# Fitting an antibody to the charged helices of an HPt domain

How does an antibody grip a surface covered in charges? Acidic and basic side chains are comfortable in water, and covering them costs energy unless the binder supplies suitable partners. This site mixes many carboxylates with lysines and small hydrophobic patches, mostly on helices. It belongs to an HPt domain-containing protein from Ruegeria profundi.

Target sequence: MADLPLDADIFDTLQDTMGEGFVEDLVNTFLEEAPGLIKEMKAAMVVGDADKFRRGAHSLKSNANVFGATDLAKQARQLELGGLNSDNGPQIEALEDRYAEASAALIEWRDG

Starting antibody Fv: VH: DVKLQESGGGSVKLGGSLKLSCVVSGFRFRYYDMSWVRQTPEKRLELVAVIKAGRSKTYYPDNVKGRFTISRDNAENTLYLQMSSLKSEDTALYYCARLNPVSYSLDYWGQGTSVTVSS VL: DIQLTQSPASLAVSLGQRATISCRASQSFSPADYGGMHWYQHKPGQPPKLLIKYNLLLSSGVPARFSGSGSGTDFTLNIHPVEEEDTATYYCQHSRGSTITFGGGTKLEIK

Every structure and outcome here comes from a structure prediction model, and no binding was measured. Heavy and light chain residues carry the prefixes H: and L:, while target residues have none. Numbering runs sequentially along each chain, without an antibody numbering scheme. Each round makes replacements in the best design so far and is judged against it.

## The heavy chain loops and their light chain neighbors

Round 1 tries H:R28K + H:N100S + L:G35D, and predicted affinity falls sharply. In the starting design, H:R28 of CDR-H1 forms a salt bridge with E101 and hydrogen bonds to the D3 backbone. H:N100 of CDR-H3 hydrogen bonds to E96, and L:G35 grazes K39. Lysine keeps the charge but lacks arginine's broad array of hydrogen bond donors. The variant cannot be placed reliably, so its contacts are unknown and no single replacement can be blamed.

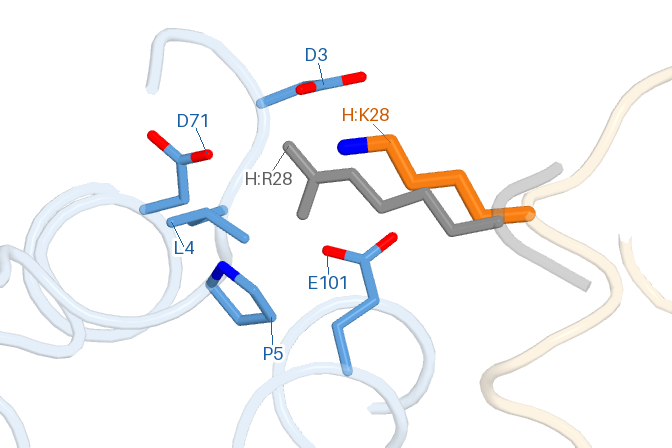
H:R28K near D3 and E101, with the old side chain in gray, the new one in orange and target residues in blue. The close-ups each come from a single predicted structure, whose polar contacts are dashed; a bond that most other predictions lack is treated as absent in the text.

With H:R30K + H:Y31W + H:N100R in round 2, the antibody is predicted to bind far more weakly. H:R30 normally pairs with E108, while H:Y31 lies against P5, E101, A104 and A105. Tryptophan there, or arginine at H:100, may be too bulky, but there is no dependable structure to check.

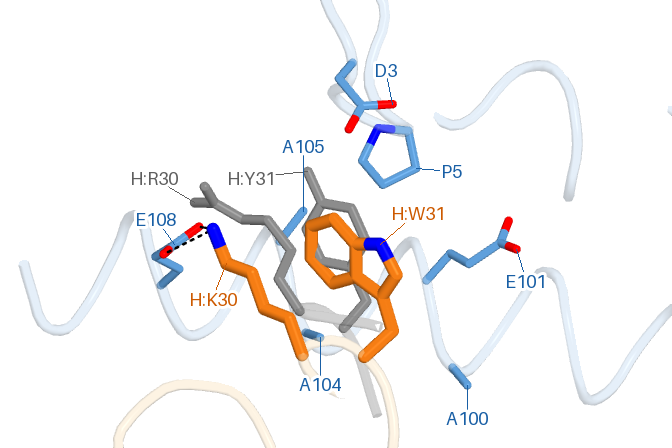
H:Y31W and H:R30K near P5, E101, A104, A105 and E108.

Round 3 brings H:V102I + L:Y34L, and predicted affinity rises. In CDR-H3, H:V102 sits among I38, K39, E96 and Y99. Isoleucine keeps these neighbors and reaches P35, suggesting that its extra carbon fills spare room. In CDR-L1, position L:34 loses its backbone hydrogen bond to K39 and now only brushes it. Elsewhere, H:Y32 gains packing against D97. The two replacements share the credit, and both are carried forward.

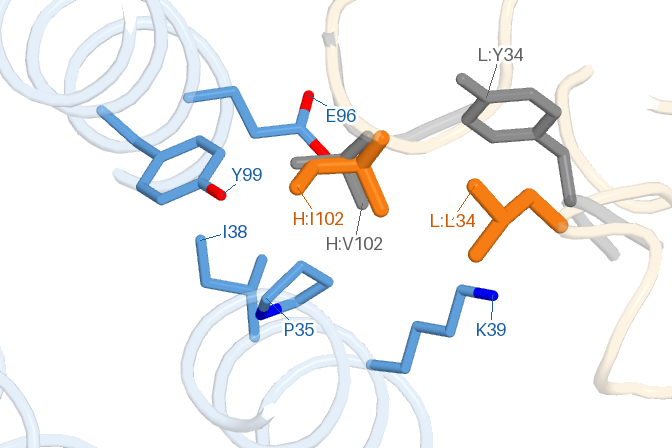
H:V102I and L:Y34L with P35, I38, K39, E96 and Y99.

Round 4, H:Y31F + L:Y54G + L:S60V, is expected to give a much weaker binder. H:31 loses only a hydroxyl, but CDR-L2 loses the ring that rests on K42, as well as the serine whose backbone hydrogen bonds to E93. Stripping away that ring is a plausible cost, although the complex is too uncertain to confirm it.

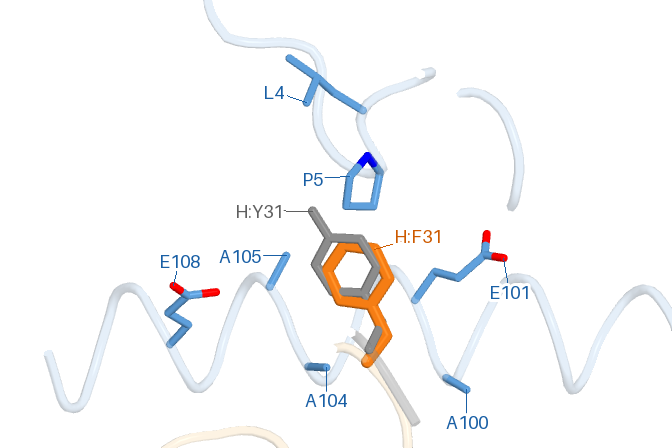
H:Y31F near P5, E101, A104 and A105.

Round 5 makes the single replacement H:N100H, and predicted affinity drops steeply. No convincing binding arrangement emerges. Histidine can donate a hydrogen bond, as asparagine does to E96, so the trouble may lie in fitting its larger, rigid ring.

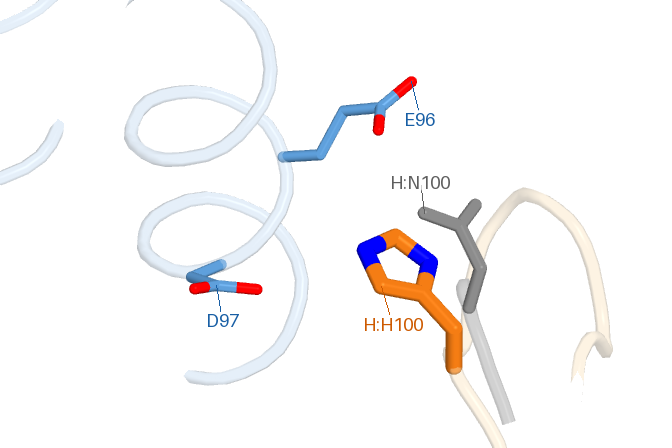
H:N100H beside E96 and D97.

In round 6, H:R28H + L:L34E + L:S59N is predicted to bind much more weakly. H:R28 now bridges to both D71 and E101, a job for which the shorter, mostly neutral histidine seems poorly equipped. L:L34 and L:S59 make only glancing contact with K39 and E93. The variant's position is unresolved, so the cause remains open.

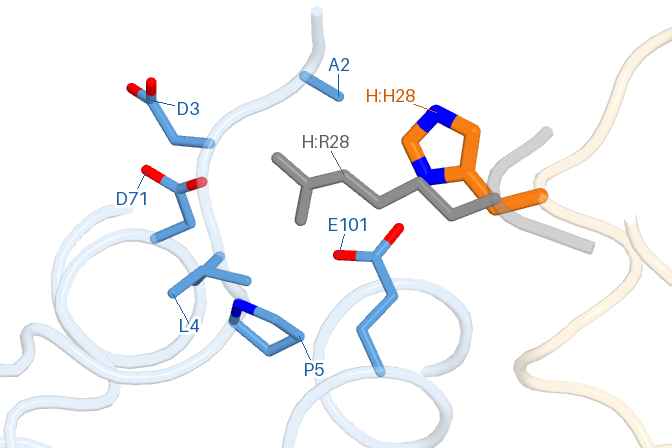
H:R28H near D3, D71 and E101.

H:P101K, alone in round 7, brings a large fall in predicted affinity and leaves no trustworthy complex. H:P101 packs against Y99 and A100, and its ring restrains the CDR-H3 backbone. A flexible, charged lysine probably sacrifices both the fit and the restraint, however acidic the wider surface is.

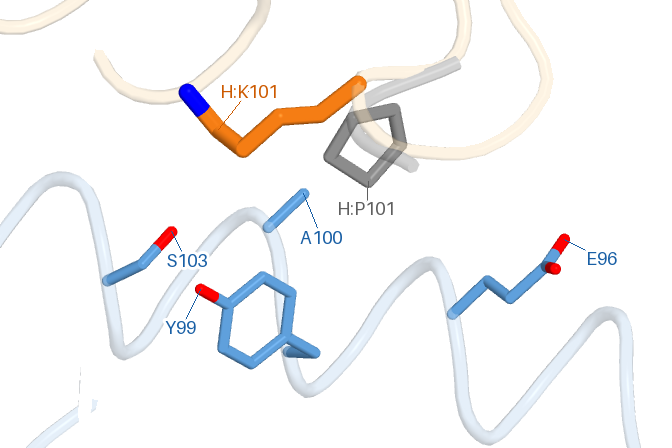
H:P101K beside E96, Y99 and A100.

Round 8 combines H:R55G + L:L34F + L:T99P, and the result is expected to be a far weaker binder. Glycine removes the CDR-H2 side chain lying on D111. Phenylalanine adds bulk near K39, and proline may distort CDR-L3, although L:T99 has no lasting target contact. Without a reliable placement, these possibilities cannot be separated.

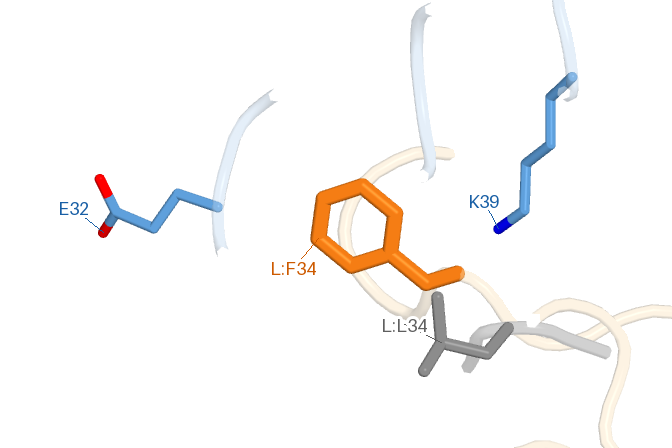
L:L34F near E32 and K39.

## CDR-H1 and the surrounding loops

Round 9 makes H:Y32F, and predicted affinity rises greatly. Tyrosine packs on D97, A100 and E101 and hydrogen bonds to E101 and the D97 backbone. Phenylalanine keeps the packing and loses the hydrogen bonds, so the contacts alone do not explain the gain. Perhaps those bonds never repaid the cost of taking the hydroxyl out of water. H:F32 joins the best design so far.

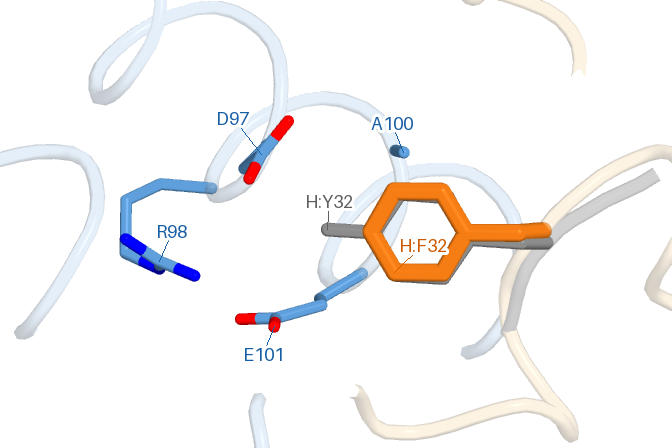
H:Y32F against D97, A100 and E101.

After H:Y31H + H:N100H in round 10, the antibody is predicted to bind far more weakly. It also docks differently: H:H31 has no persistent target contact, and H:H100 hydrogen bonds to E32 and E33 instead of E96. New hydrogen bonds are little comfort when the original fit is lost. The result agrees with round 5, where H:N100H sufficed for a large predicted loss.

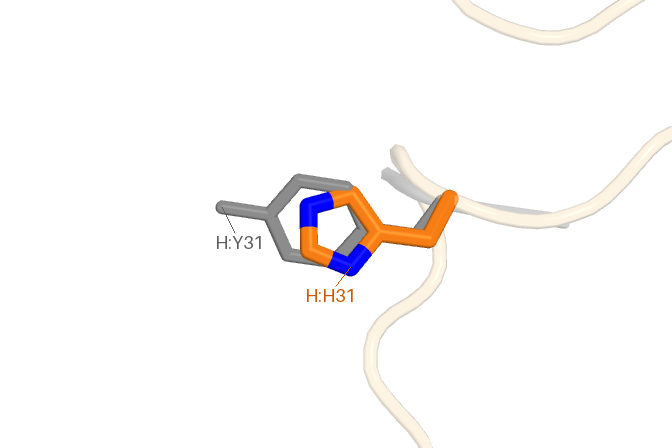
H:Y31H, with the old binder laid onto the new pose and no target residue close enough to draw.

Round 11 tests H:Y31L + H:G54M, and predicted affinity plunges. Leucine lacks the flat face that H:Y31 presents to P5 and the alanines. Methionine adds a long side chain where H:G54 of CDR-H2 skims A104, I107 and E108. Lost packing or crowding could be responsible, but the model settles on no clear arrangement.

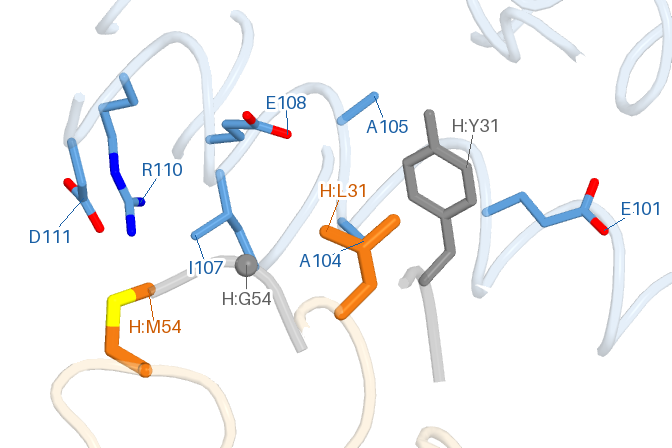
H:Y31L and H:G54M near A104, A105, I107 and E108.

In round 12, H:F32Y + L:L34V + L:Y54F is expected to be a much weaker binder. It restores the hydroxyl at H:32, shortens L:34 near K42 and A43, and removes the hydroxyl from the ring on K42. The new contacts cannot be read with confidence. Undoing round 9 probably contributes, which leaves the effect of the light chain replacements uncertain.

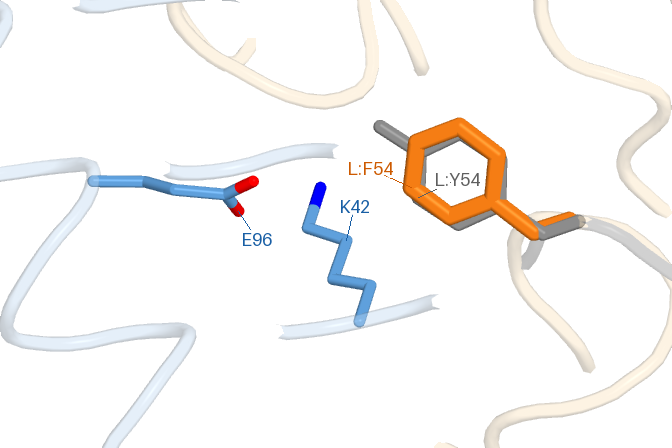
L:Y54F near K42 and E96, with the variant laid onto the earlier design's pose.

## Light chain contacts and the heavy chain core

With L:G36E + L:L57I in round 13, the antibody is predicted to bind more tightly. L:G36 in CDR-L1 has no steady partner, whereas glutamate forms a salt bridge with K39. In CDR-L2, L:L57 only grazes M45, while isoleucine packs against K42, M45 and V46. Charge pairing and better hydrophobic fit may both help. The pair is kept.

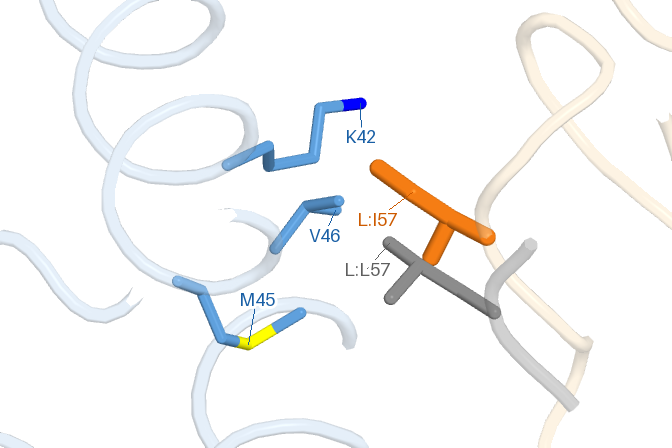
L:L57I against K42, M45 and V46.

Round 14, H:Y31F + H:F32L + L:S60T, lowers predicted affinity greatly. H:F31 retains the tyrosine's packing, and L:T60 retains the hydrogen bonds to E93. H:L32, however, only brushes A100 and E101, and H:P101 loses contact with E96 and Y99. L:L34 gains packing on K39 and framework residue L:K53 bridges to E96, apparently without compensating. The pattern suggests that the ring at H:32 helps seat CDR-H3.

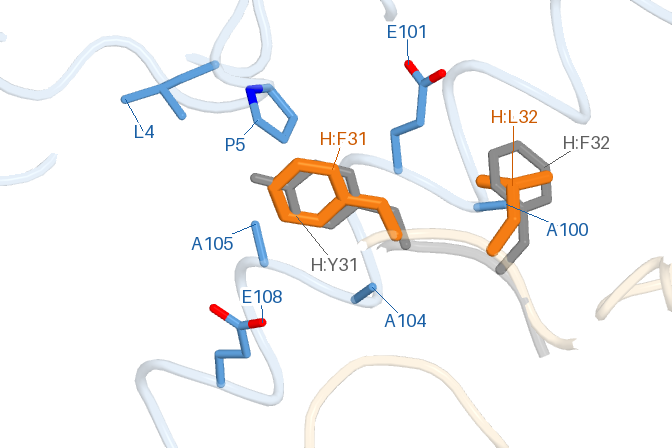
H:Y31F and H:F32L near P5, A100, E101 and A104.

Round 15 makes H:N100T, and predicted affinity is essentially unchanged. The hydrogen bond to E96 disappears, as does the packing of H:I102 on E96, while L:Y54 gains a hydrogen bond to K42. Taken with round 5, this suggests that compactness matters more at H:100 than that particular bond. Asparagine stays.

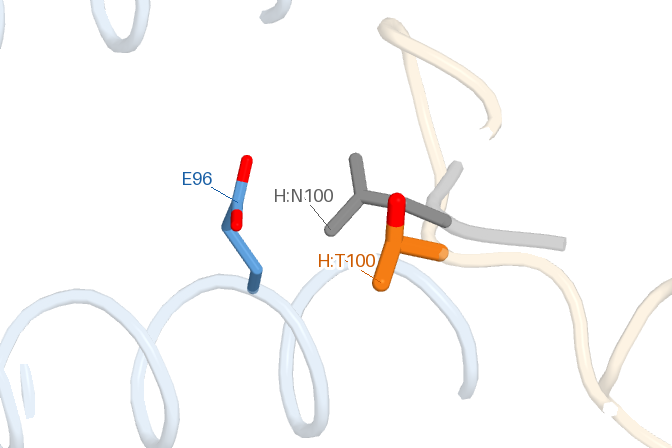
H:N100T beside E96.

Round 16 tries H:Y31F + H:F32Q + L:L34F, which is predicted to bind much more weakly. H:F31 keeps its packing and adds L4, L:34 shifts from A43 to V46, and L:Y54 gains hydrogen bonds to K42 and E96. But H:Q32 scarcely meets D97, A100 and E101. H:P101 again lifts off E96 and Y99, and H:I102 loses P35. As in round 14, losing the H:32 ring coincides with a looser CDR-H3, though both variants also carry H:Y31F.

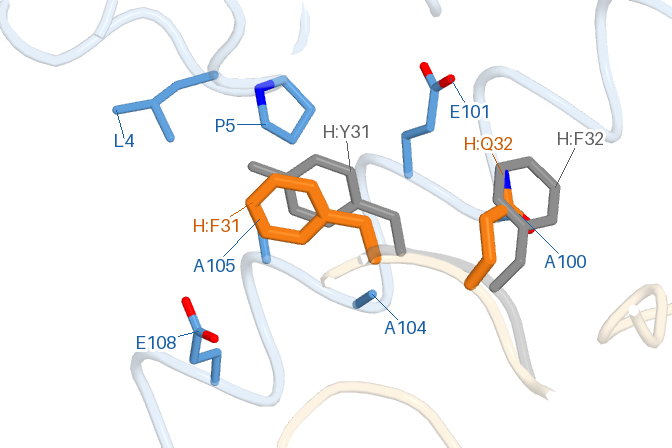
H:Y31F and H:F32Q near L4, P5, A100 and E101.

In round 17, H:S56G + L:D33Y + L:L56V is expected to be a stronger binder. None of the old residues holds a steady target contact. L:Y33 now packs on E40 and A43, and L:V56 packs on V46. H:G56 stays clear of the target, but its neighbor H:R55 gains a hydrogen bond to the D111 backbone, perhaps through added loop flexibility. All three are kept, with their separate contributions unknown.

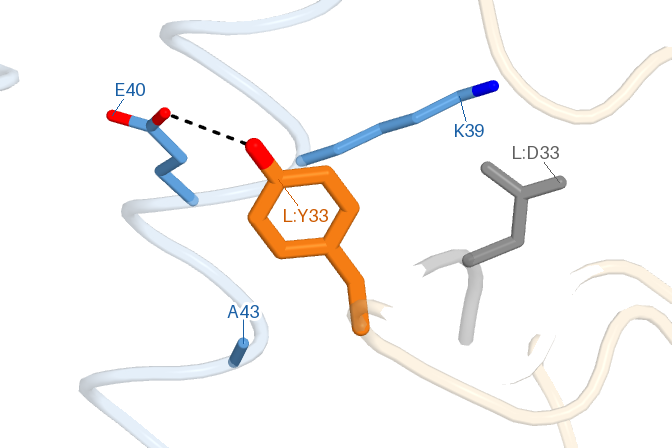
L:D33Y near K39, E40 and A43.

## The whole interface

The best design overall comes from round 17 and carries H:Y32F + H:S56G + H:V102I + L:D33Y + L:Y34L + L:G36E + L:L56V + L:L57I. It is predicted to bind far more tightly than the starting antibody, and its interface is modelled with confidence.

Final sequence: VH: DVKLQESGGGSVKLGGSLKLSCVVSGFRFRYFDMSWVRQTPEKRLELVAVIKAGRGKTYYPDNVKGRFTISRDNAENTLYLQMSSLKSEDTALYYCARLNPISYSLDYWGQGTSVTVSS VL: DIQLTQSPASLAVSLGQRATISCRASQSFSPAYLGEMHWYQHKPGQPPKLLIKYNVILSSGVPARFSGSGSGTDFTLNIHPVEEEDTATYYCQHSRGSTITFGGGTKLEIK

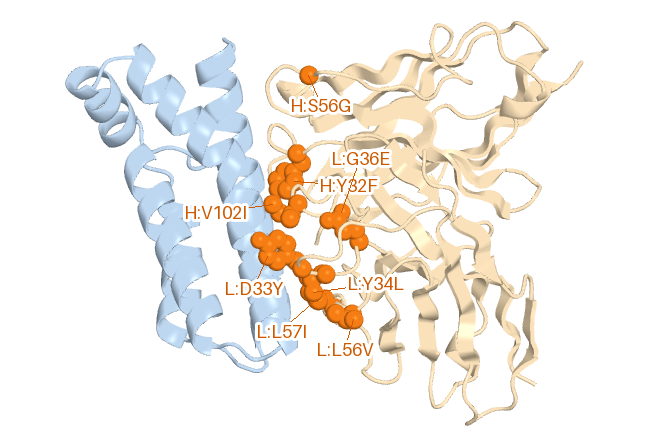
The final complex, with the target in pale blue, the binder in pale orange and side chains that differ from the start as orange spheres.

The predictions favor a hydrophobic core with well-placed charges around it. The clearest preferences are phenylalanine at H:32 over D97, A100 and E101, and proline at H:101 against Y99 and A100. Beside them, H:100 accepts a compact asparagine or threonine. The best design also keeps H:Y31 on P5, A104 and A105, and extends H:I102 toward P35 and I38.

Around this core, arginines at H:28, H:30, H:55 and H:98 meet E101, E108, D111 and D97. On the light chain, L:E36 pairs with K39, while L:K53 and L:S60 engage E93. Aromatic and branched side chains at L:33, L:34, L:54, L:56 and L:57 cover the stretch from K39 to V46. These preferences are less certain, since none was tested alone.

The predictions argue against histidine at H:100, lysine at H:101 and tyrosine at H:32, and probably against giving up the H:32 ring. An added charge or hydrogen bond is unlikely to raise predicted affinity if it disturbs the packing of the core.